Designing a minibinder for RecX

The target is the regulatory protein RecX from Pasteurellaceae.

Target sequence: MSGKNWQSDRRFTENYLHYRSQKGYGLNRIKQELFQLKGISSEIVEDVLAEMDIDWFEIAHSVLRKKFPHYAQEQDFKMKQKIWRYMLSHGFQSEEFADLVGSGENEFY

Starting binder sequence: QYMSPREIAEIIRRAIKEALKRGNPSVSELFRLLIGIEDYIPDDVVEKLSIKFYDITQGGYSSEEAEELAEELLDAIDEFLENQ

Predicted structure:
């Protein structure tokens, strides 16, 4: 019975990961939310995630298409920085979106 | 769980006001309050707040910066309540 509280937290974490990822949030943000809401550690989140099939690259790409539909043609340094800040602040890691957006620095620097 | 969005927003508004009244509100407290109102405020407001929370957590911050963030949360919830 001692494991039931752990299983309850794991089930909550699984449902929350699914819910928030589908709303367009990345893992870093979701970990923050789970810690603040229920004190759930990053280690528990990673254990649960290992049993799930979430494609963070596809979620990041979907967010980019929806929020910045012209991201692939963007040449403006300030706009690229805005996209980077948006993605990072929403919990995505750079490797999940950097190849799609390019550097937040102008390519000539 | 049985509370309406308006009732939840009023509770969160009160919590923000109490945090400002105490002074030097904690960023972790403010983040919990953002989570609580997120579904009730416009996506563009959530986006702006998310960026500010990200920025403030990347380094040290002053009590003035935390109070400004609390004021922005308060503005967002006040706007929601006014549009009900």
């Amino acid at each position: 019975m001692s494991g039931k509280n752990w299983q309850s937290d794991r089930r909550f974490t699984e449902n929350y990961l699914h819910y928030r990822s589908q709303k367009g949030y990345g893992l870093n943000r979701i970990k923050q939310e789970l810690f603040q809401l229920k004190g759930i550690s990053s280690e528990i989140v990673e254990d649960v995630l290992a049993e799930m099939d979430i494609d963070w690259f596809e979620i990041a790409h979907s967010v980019l298409r929806k929020k910045f539909p012209h991201y692939a043609q963007e040449q403006d340094f300030k706009m690229k920085q805005k996209i980077w800040r948006y993605m990072l602040s929403h919990g995505f890691q750079s490797e999940e979106f950097a190849d799609l957006v390019g550097s937040g620095e102008n390519e000539f620097y | 769980q049985y509370m309406s969005p308006r009732e939840i927003a009023e509770i969160i508004r009160r919590a923000i006001k109490e945090a400002l009244k105490r002074g030097n509100p904690s960023v972790s407290e403010l983040f919990r309050l953002l989570i609580g109102i997120e579904d009730y405020i416009p996506d563009d407001v959530v986006e702006k707040l998310s960026i500010k929370f990200y920025d403030i957590t990347q380094g040290g911050y002053s009590s003035e910066e935390a109070e400004e963030l609390a004021e922005e949360l308060l503005d967002a919830i006040d706007e929601f309540l006014e549009n009900q």

Nothing here is measured experimentally; all structures and binding effects are computed predictions.

1. Would changing the binder's Ser50 to Ile hurt how it sticks to the target? Yes, it is predicted to hurt badly. Ser50, on helix 3, forms a hydrogen bond with the target's Arg29, and with isoleucine there the complex cannot be modelled reliably. A hydrocarbon side chain cannot make that bond, which may matter in this arrangement. The starting design remains the current lead.

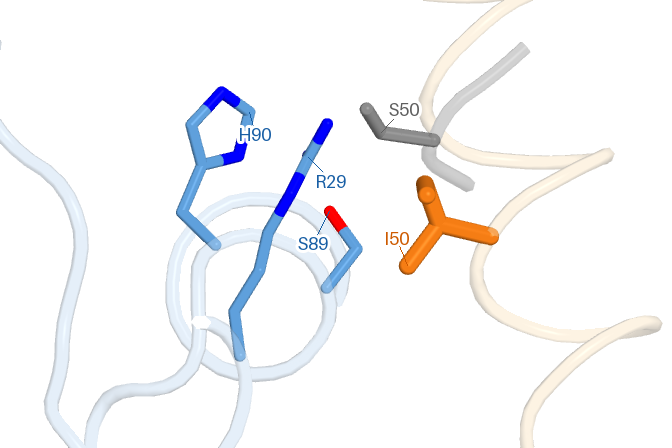
Ser50 to Ile, with the old side chain in gray, the new one in orange, and the target's Arg29, Ser89 and His90 in blue. The close-ups each come from a single predicted structure, whose polar contacts are dashed; the text goes by what most predictions agree on, which may be fewer bonds.

2. Does a design with Phe31 to Thr retain, exceed or fall short of the current lead's binding? It is predicted to exceed it. On binder helix 2, phenylalanine lies against the target's Arg29, Gln32, Glu33 and Gln36, while threonine keeps only the last two. Elsewhere, the binder's Ser28 gains a backbone hydrogen bond to the target's Gln36, and the binder's Phe53 settles against the target's Gln32. A small polar residue may suit this polar patch and let its neighbours approach. This design becomes the current lead.

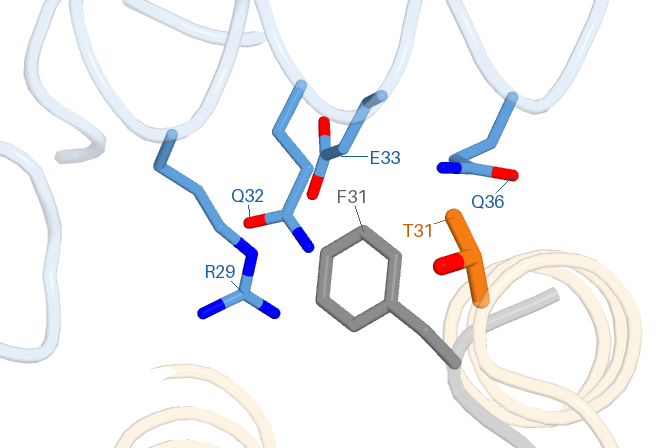
Phe31 to Thr beside the target's Arg29, Gln32, Glu33 and Gln36.

3. Would Asp43 to Glu together with Val46 to Leu hurt the binder's grip? No, the pair is expected to improve it. Both sit on helix 3. Glu43 grazes the target's Lys67, where aspartate has no lasting contact, and Leu46, like valine, only brushes the target's Tyr25. The binder's Ile51 gains packing against the target's Arg85, while its Glu47 loses packing against the target's Lys67 and its Ser50 loses the hydrogen bond to the target's Arg29. These shifts do not clearly explain the gain, and neither replacement can be credited alone. Both are carried forward.

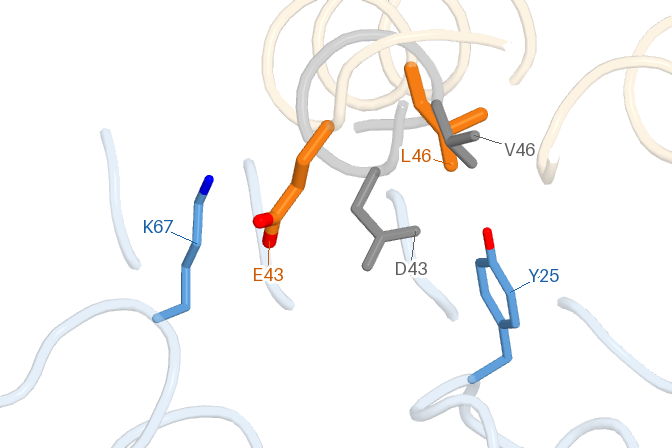
Asp43 to Glu and Val46 to Leu, with the target's Tyr25 and Lys67.

4. So if we introduce Glu38 to Asp, does binding go down? Yes, predicted binding drops sharply. Glu38, on binder helix 2, forms a salt bridge with the target's Arg20. Aspartate pairs with both Arg20 and Lys23 of the target, but the binder's Thr31 and Ile51 lose their respective contacts with the target's Leu37 and Arg85. Perhaps the shorter acid reaches its partners only by disturbing the fit elsewhere. Glu38 stays.

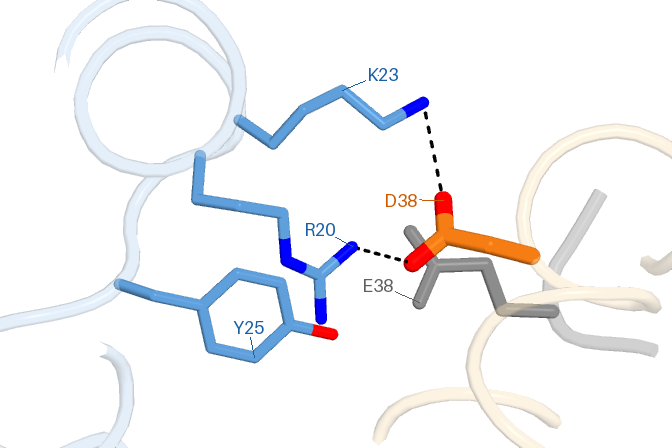
Glu38 to Asp near the target's Arg20, Lys23 and Tyr25.

5. Should Glu38 to Val go into an affinity-maturation round? No; it seems to undermine predicted binding severely. Valine is short and uncharged, so it cannot replace the salt bridge to the target's Arg20, and no dependable bound arrangement emerges. Losing the charge pair is a plausible cause. The current lead is unchanged.

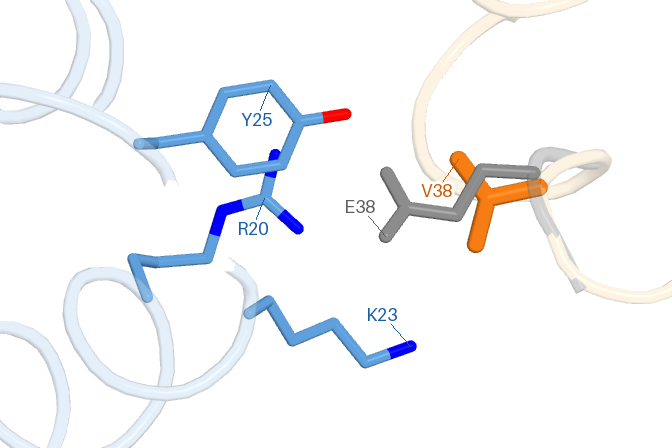
Glu38 to Val laid onto the earlier design's pose, with the target's Arg20, Lys23 and Tyr25.

6. Is a design with Ser50 to Ile, made on the current lead, predicted to be the better binder? Yes, it is predicted to be better. Here serine only skims the target's Tyr25, Arg29, Ser89 and His90, whereas isoleucine nestles against all four, although the binder's Thr31 and Phe53 lose their respective contacts with the target's Leu37 and Arg29. This same replacement fares badly in design 1. The serine's hydrogen bond has since gone, so isoleucine may now fill the space at less cost. This design becomes the current lead.

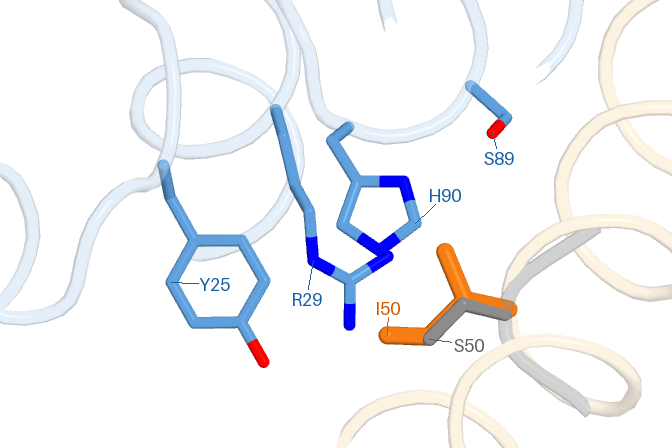
Ser50 to Ile among the target's Tyr25, Arg29, Ser89 and His90.

7. Does Ile50 to Val retain, exceed or fall short of the current lead's binding? It is predicted to retain it. Valine, one carbon smaller, keeps only the target's His90 from among isoleucine's partners. A compact, branched hydrophobic group appears to be enough even with less contact. With no clear gain, Ile50 stays.

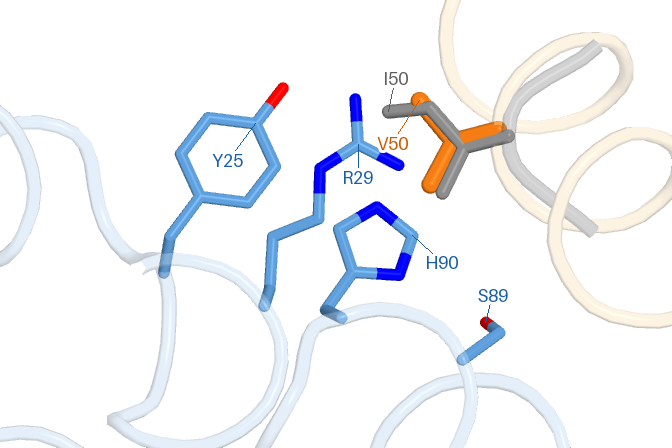
Ile50 to Val, with the target's Tyr25, Arg29, Ser89 and His90.

8. Would Glu38 to Ile hurt the binder's grip on the target? Yes, it is expected to weaken binding greatly. In the current lead, Glu38 forms salt bridges with the target's Arg20 and Lys23, and both hydrogen bonds to and rests against the target's Tyr25. With isoleucine the binder docks differently, putting that residue against the target's Arg85 and Ser89. This suggests that the glutamate helps set the binder's orientation, and it is kept.

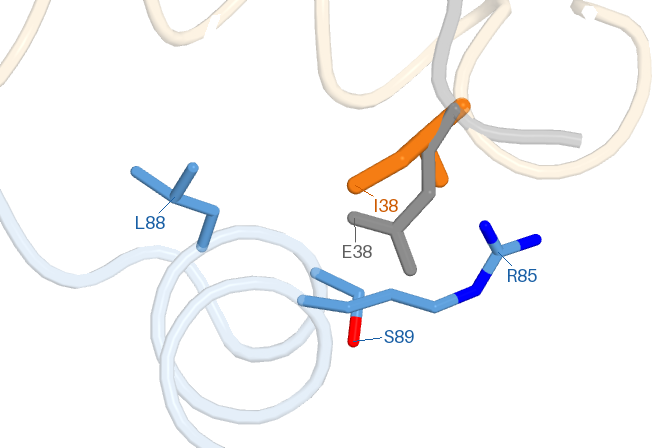
Glu38 to Ile, with the old binder laid onto the new pose beside the target's Arg85, Leu88 and Ser89.

9. So if we introduce Gln1 to Met, does binding go down? No, predicted binding holds steady. This residue sits in the loop at the start of the binder, and neither side chain makes lasting contact with the target, so there is probably little to gain or lose. The replacement is not carried forward.

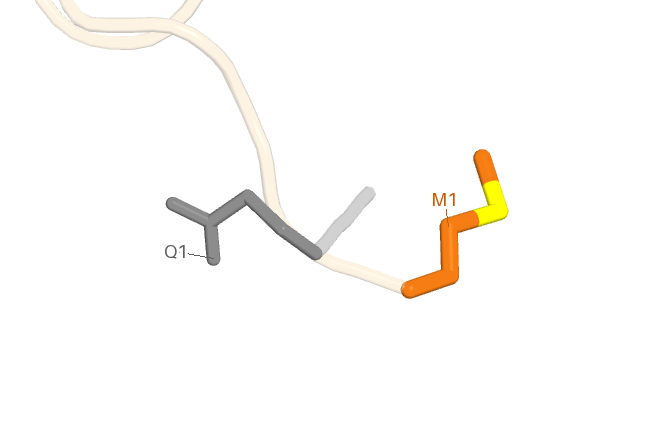
Gln1 to Met, with the old binder laid onto the new pose and no target residue close enough to draw.

10. Should Tyr54 to Asp be taken into affinity maturation? No; it seems to do serious damage to predicted binding. Tyr54, on binder helix 3, lies across the target's Leu88 and Ser89, and with aspartate the binder cannot be placed with any certainty. A small charged group is probably a poor substitute for a broad ring next to a leucine. Tyr54 stays.

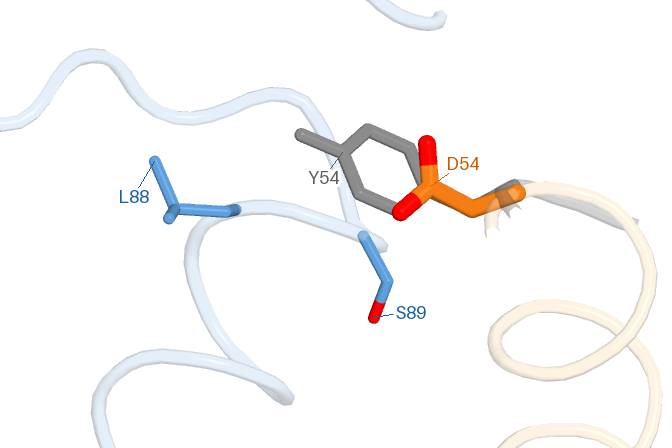
Tyr54 to Asp laid onto the earlier design's pose, with the target's Leu88 and Ser89.

11. Is a design combining Glu47 to Tyr and Phe53 to Ala predicted to be the better binder? No, it is predicted to be far worse. On binder helix 3, Glu47 forms a salt bridge with the target's Lys67 and leans on its Tyr86, while Phe53 meets the target's Gln32. The pair removes a charge at one site and a ring at the other, and no trustworthy complex results. Either replacement, or both, could be responsible, and neither is kept.

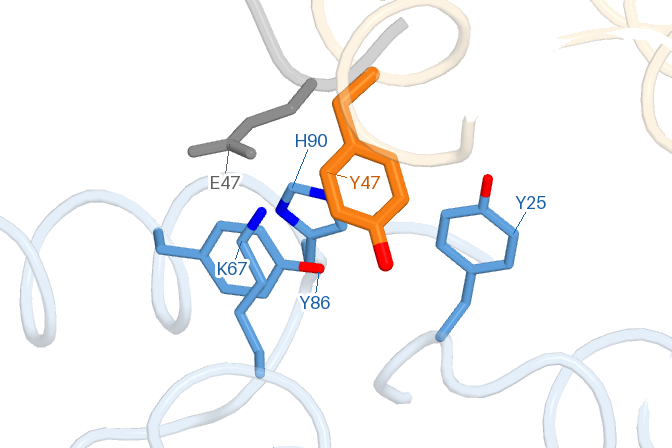
Glu47 to Tyr laid onto the earlier design's pose, with the target's Tyr25, Lys67, Tyr86 and His90.

12. Would Arg32 to Phe hurt how this binder sticks to the target? No, the prediction shows no real effect. Arg32, on binder helix 2, rests against the target's Leu37 and hydrogen bonds to its backbone. Phenylalanine keeps the packing without the bond, which suggests that the bond adds little. The current lead stands.

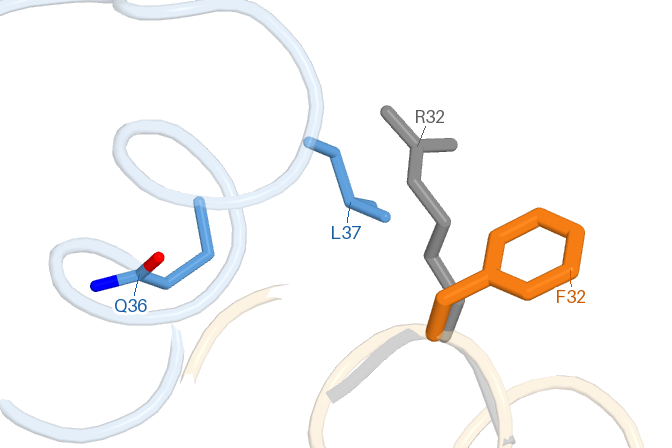
Arg32 to Phe beside the target's Gln36 and Leu37.

13. Does Asp55 to Pro retain, exceed or fall short of the current lead's binding? It is expected to retain it. The salt bridge from this position on binder helix 3 to the target's Arg85 disappears. The target's Arg29 now meets the binder's Phe53 instead of its Ile50, and the binder's Thr57 reaches the target's Gln32. These contacts may compensate, or the bridge may matter little. Proline usually strains a helix, so this tolerance deserves caution. Asp55 stays.

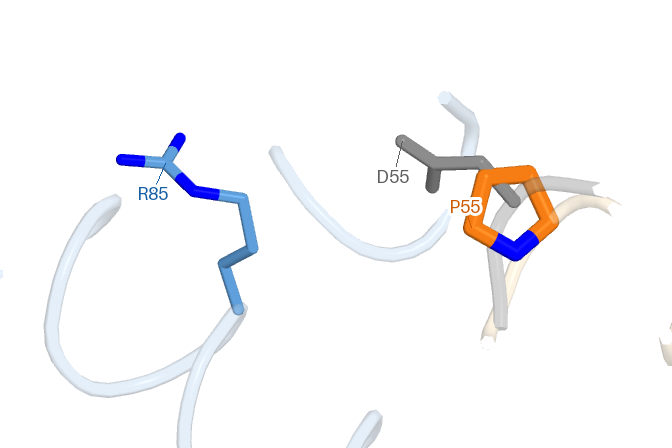
Asp55 to Pro beside the target's Arg85.

14. Would Arg32 to Gln loosen the binder's grip? No, binding is predicted to hold steady. Glutamine only brushes the target's Gln36 and Leu37, giving up arginine's hydrogen bond and close packing. Together with design 12, this suggests that binder position 32 contributes little despite touching the target. The current lead keeps arginine.

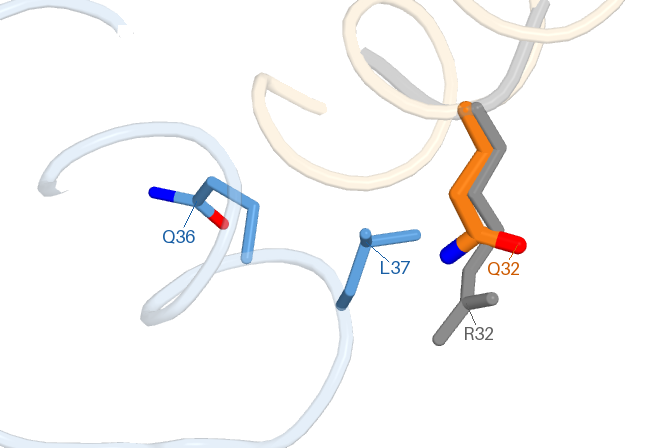
Arg32 to Gln near the target's Gln36 and Leu37.

15. So if we introduce Thr31 to Tyr, does binding go down? Yes, computed binding falls steeply. In the current lead, Thr31 hydrogen bonds to the target's Gln32 and sits against its Glu33 and Gln36. Tyrosine touches all three but lacks the bond. The binder's Glu38 also loses its hydrogen bond to the target's Tyr25, and its Phe53 leaves the target's Gln32. As with the original phenylalanine, a large ring here seems to keep other parts of the binder from seating well. Thr31 stays.

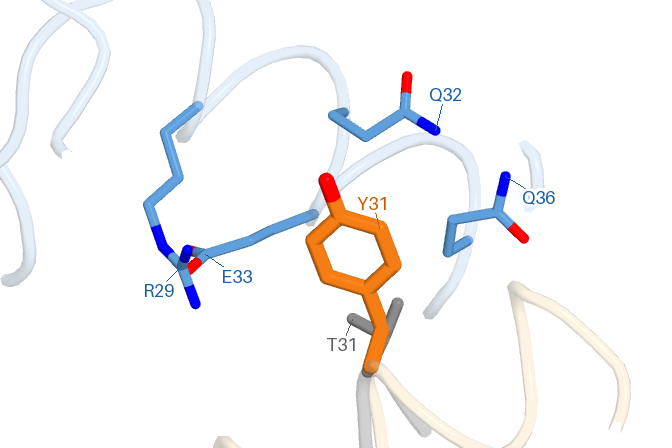
Thr31 to Tyr, with the target's Arg29, Gln32, Glu33 and Gln36.

16. Should Ile50 to Phe go into an affinity-maturation round? No; it seems to undermine modelled binding heavily. Phenylalanine keeps contact with the target's Tyr25 and Arg29 but loses its Ser89 and His90, and the binder's neighbouring Ile51 parts from the target's Arg85. Since valine is tolerated, the likely problem is a ring too large or too flat for the space. Ile50 stays.

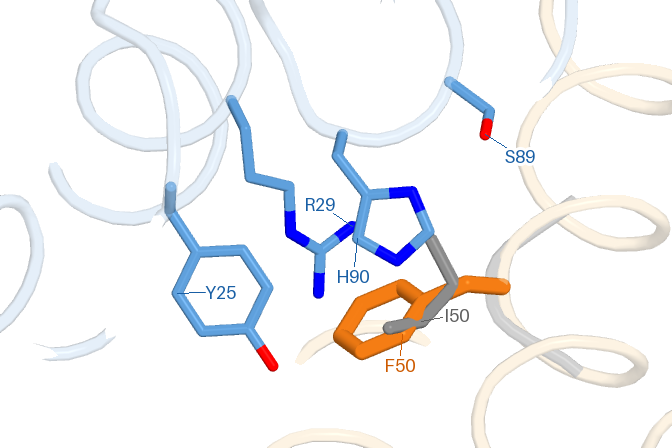
Ile50 to Phe among the target's Tyr25, Arg29, Ser89 and His90.

17. Is a design with Glu38 to Asp predicted to be the better binder now that Ile50 is present? No, it is predicted to be much worse. Glutamate engages the target's Arg20, Lys23 and Tyr25, whereas the aspartate design yields no convincing bound structure. Aspartate keeps the charge yet fares badly in both backgrounds, so the reach of glutamate's extra carbon appears to matter. Glu38 is retained.

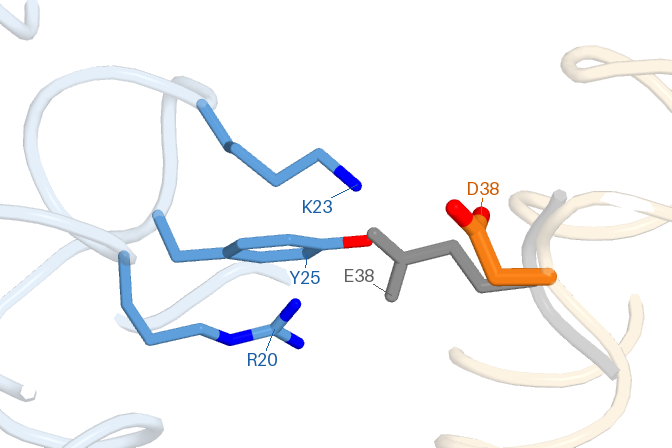
Glu38 to Asp laid onto the earlier design's pose, with the target's Arg20, Lys23 and Tyr25.

18. Would Tyr54 to Thr hurt how this binder sticks to the target? Yes, it is predicted to hurt. Tyrosine covers the target's Leu88 and Ser89, while threonine only grazes the serine. The loss is milder than with aspartate, which suggests that removing the ring is costly and adding a negative charge may cost more. The current lead keeps Tyr54.

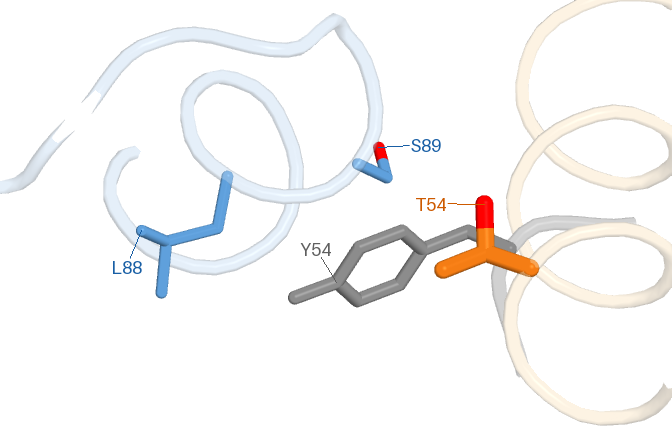
Tyr54 to Thr beside the target's Leu88 and Ser89.

The best design overall is design 6, which carries Phe31 to Thr, Asp43 to Glu, Val46 to Leu and Ser50 to Ile. It is predicted to bind far better than the starting design, and its interface is modelled with confidence.

Final binder sequence: QYMSPREIAEIIRRAIKEALKRGNPSVSELTRLLIGIEDYIPEDVLEKLIIKFYDITQGGYSSEEAEELAEELLDAIDEFLENQ

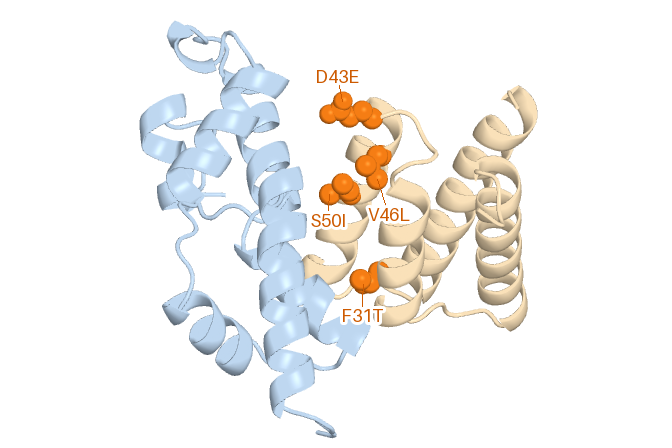
The whole final complex, with the target in pale blue, the binder in pale orange, and the side chains that differ from the start as orange spheres.

What, then, does this target want from a binder? On helix 2, the predictions favor glutamate at position 38, with the charge and length to engage the target's Arg20, Lys23 and Tyr25, and a small polar threonine at position 31, facing the target's Gln32, Glu33 and Gln36. On helix 3, they favor tyrosine at position 54, over the target's Leu88 and Ser89, and isoleucine or valine at position 50. Isoleucine helps only in the design already changed at positions 31, 43 and 46, so a replacement can be worth revisiting once its surroundings shift.

The binder's Glu47 and Phe53 are best kept, although their separate contributions are unknown. Its Val27, Ser28, Ile35, Asp39 and Ile51 also contact the target, but no replacement tests them. Binder positions 1, 32 and 55 tolerate the replacements tried, so a modelled hydrogen bond or salt bridge does not by itself make a residue important. The predictions argue against aromatic rings at positions 31 and 50, a shorter acid or a hydrophobic residue at position 38, and a small side chain, especially an acidic one, at position 54.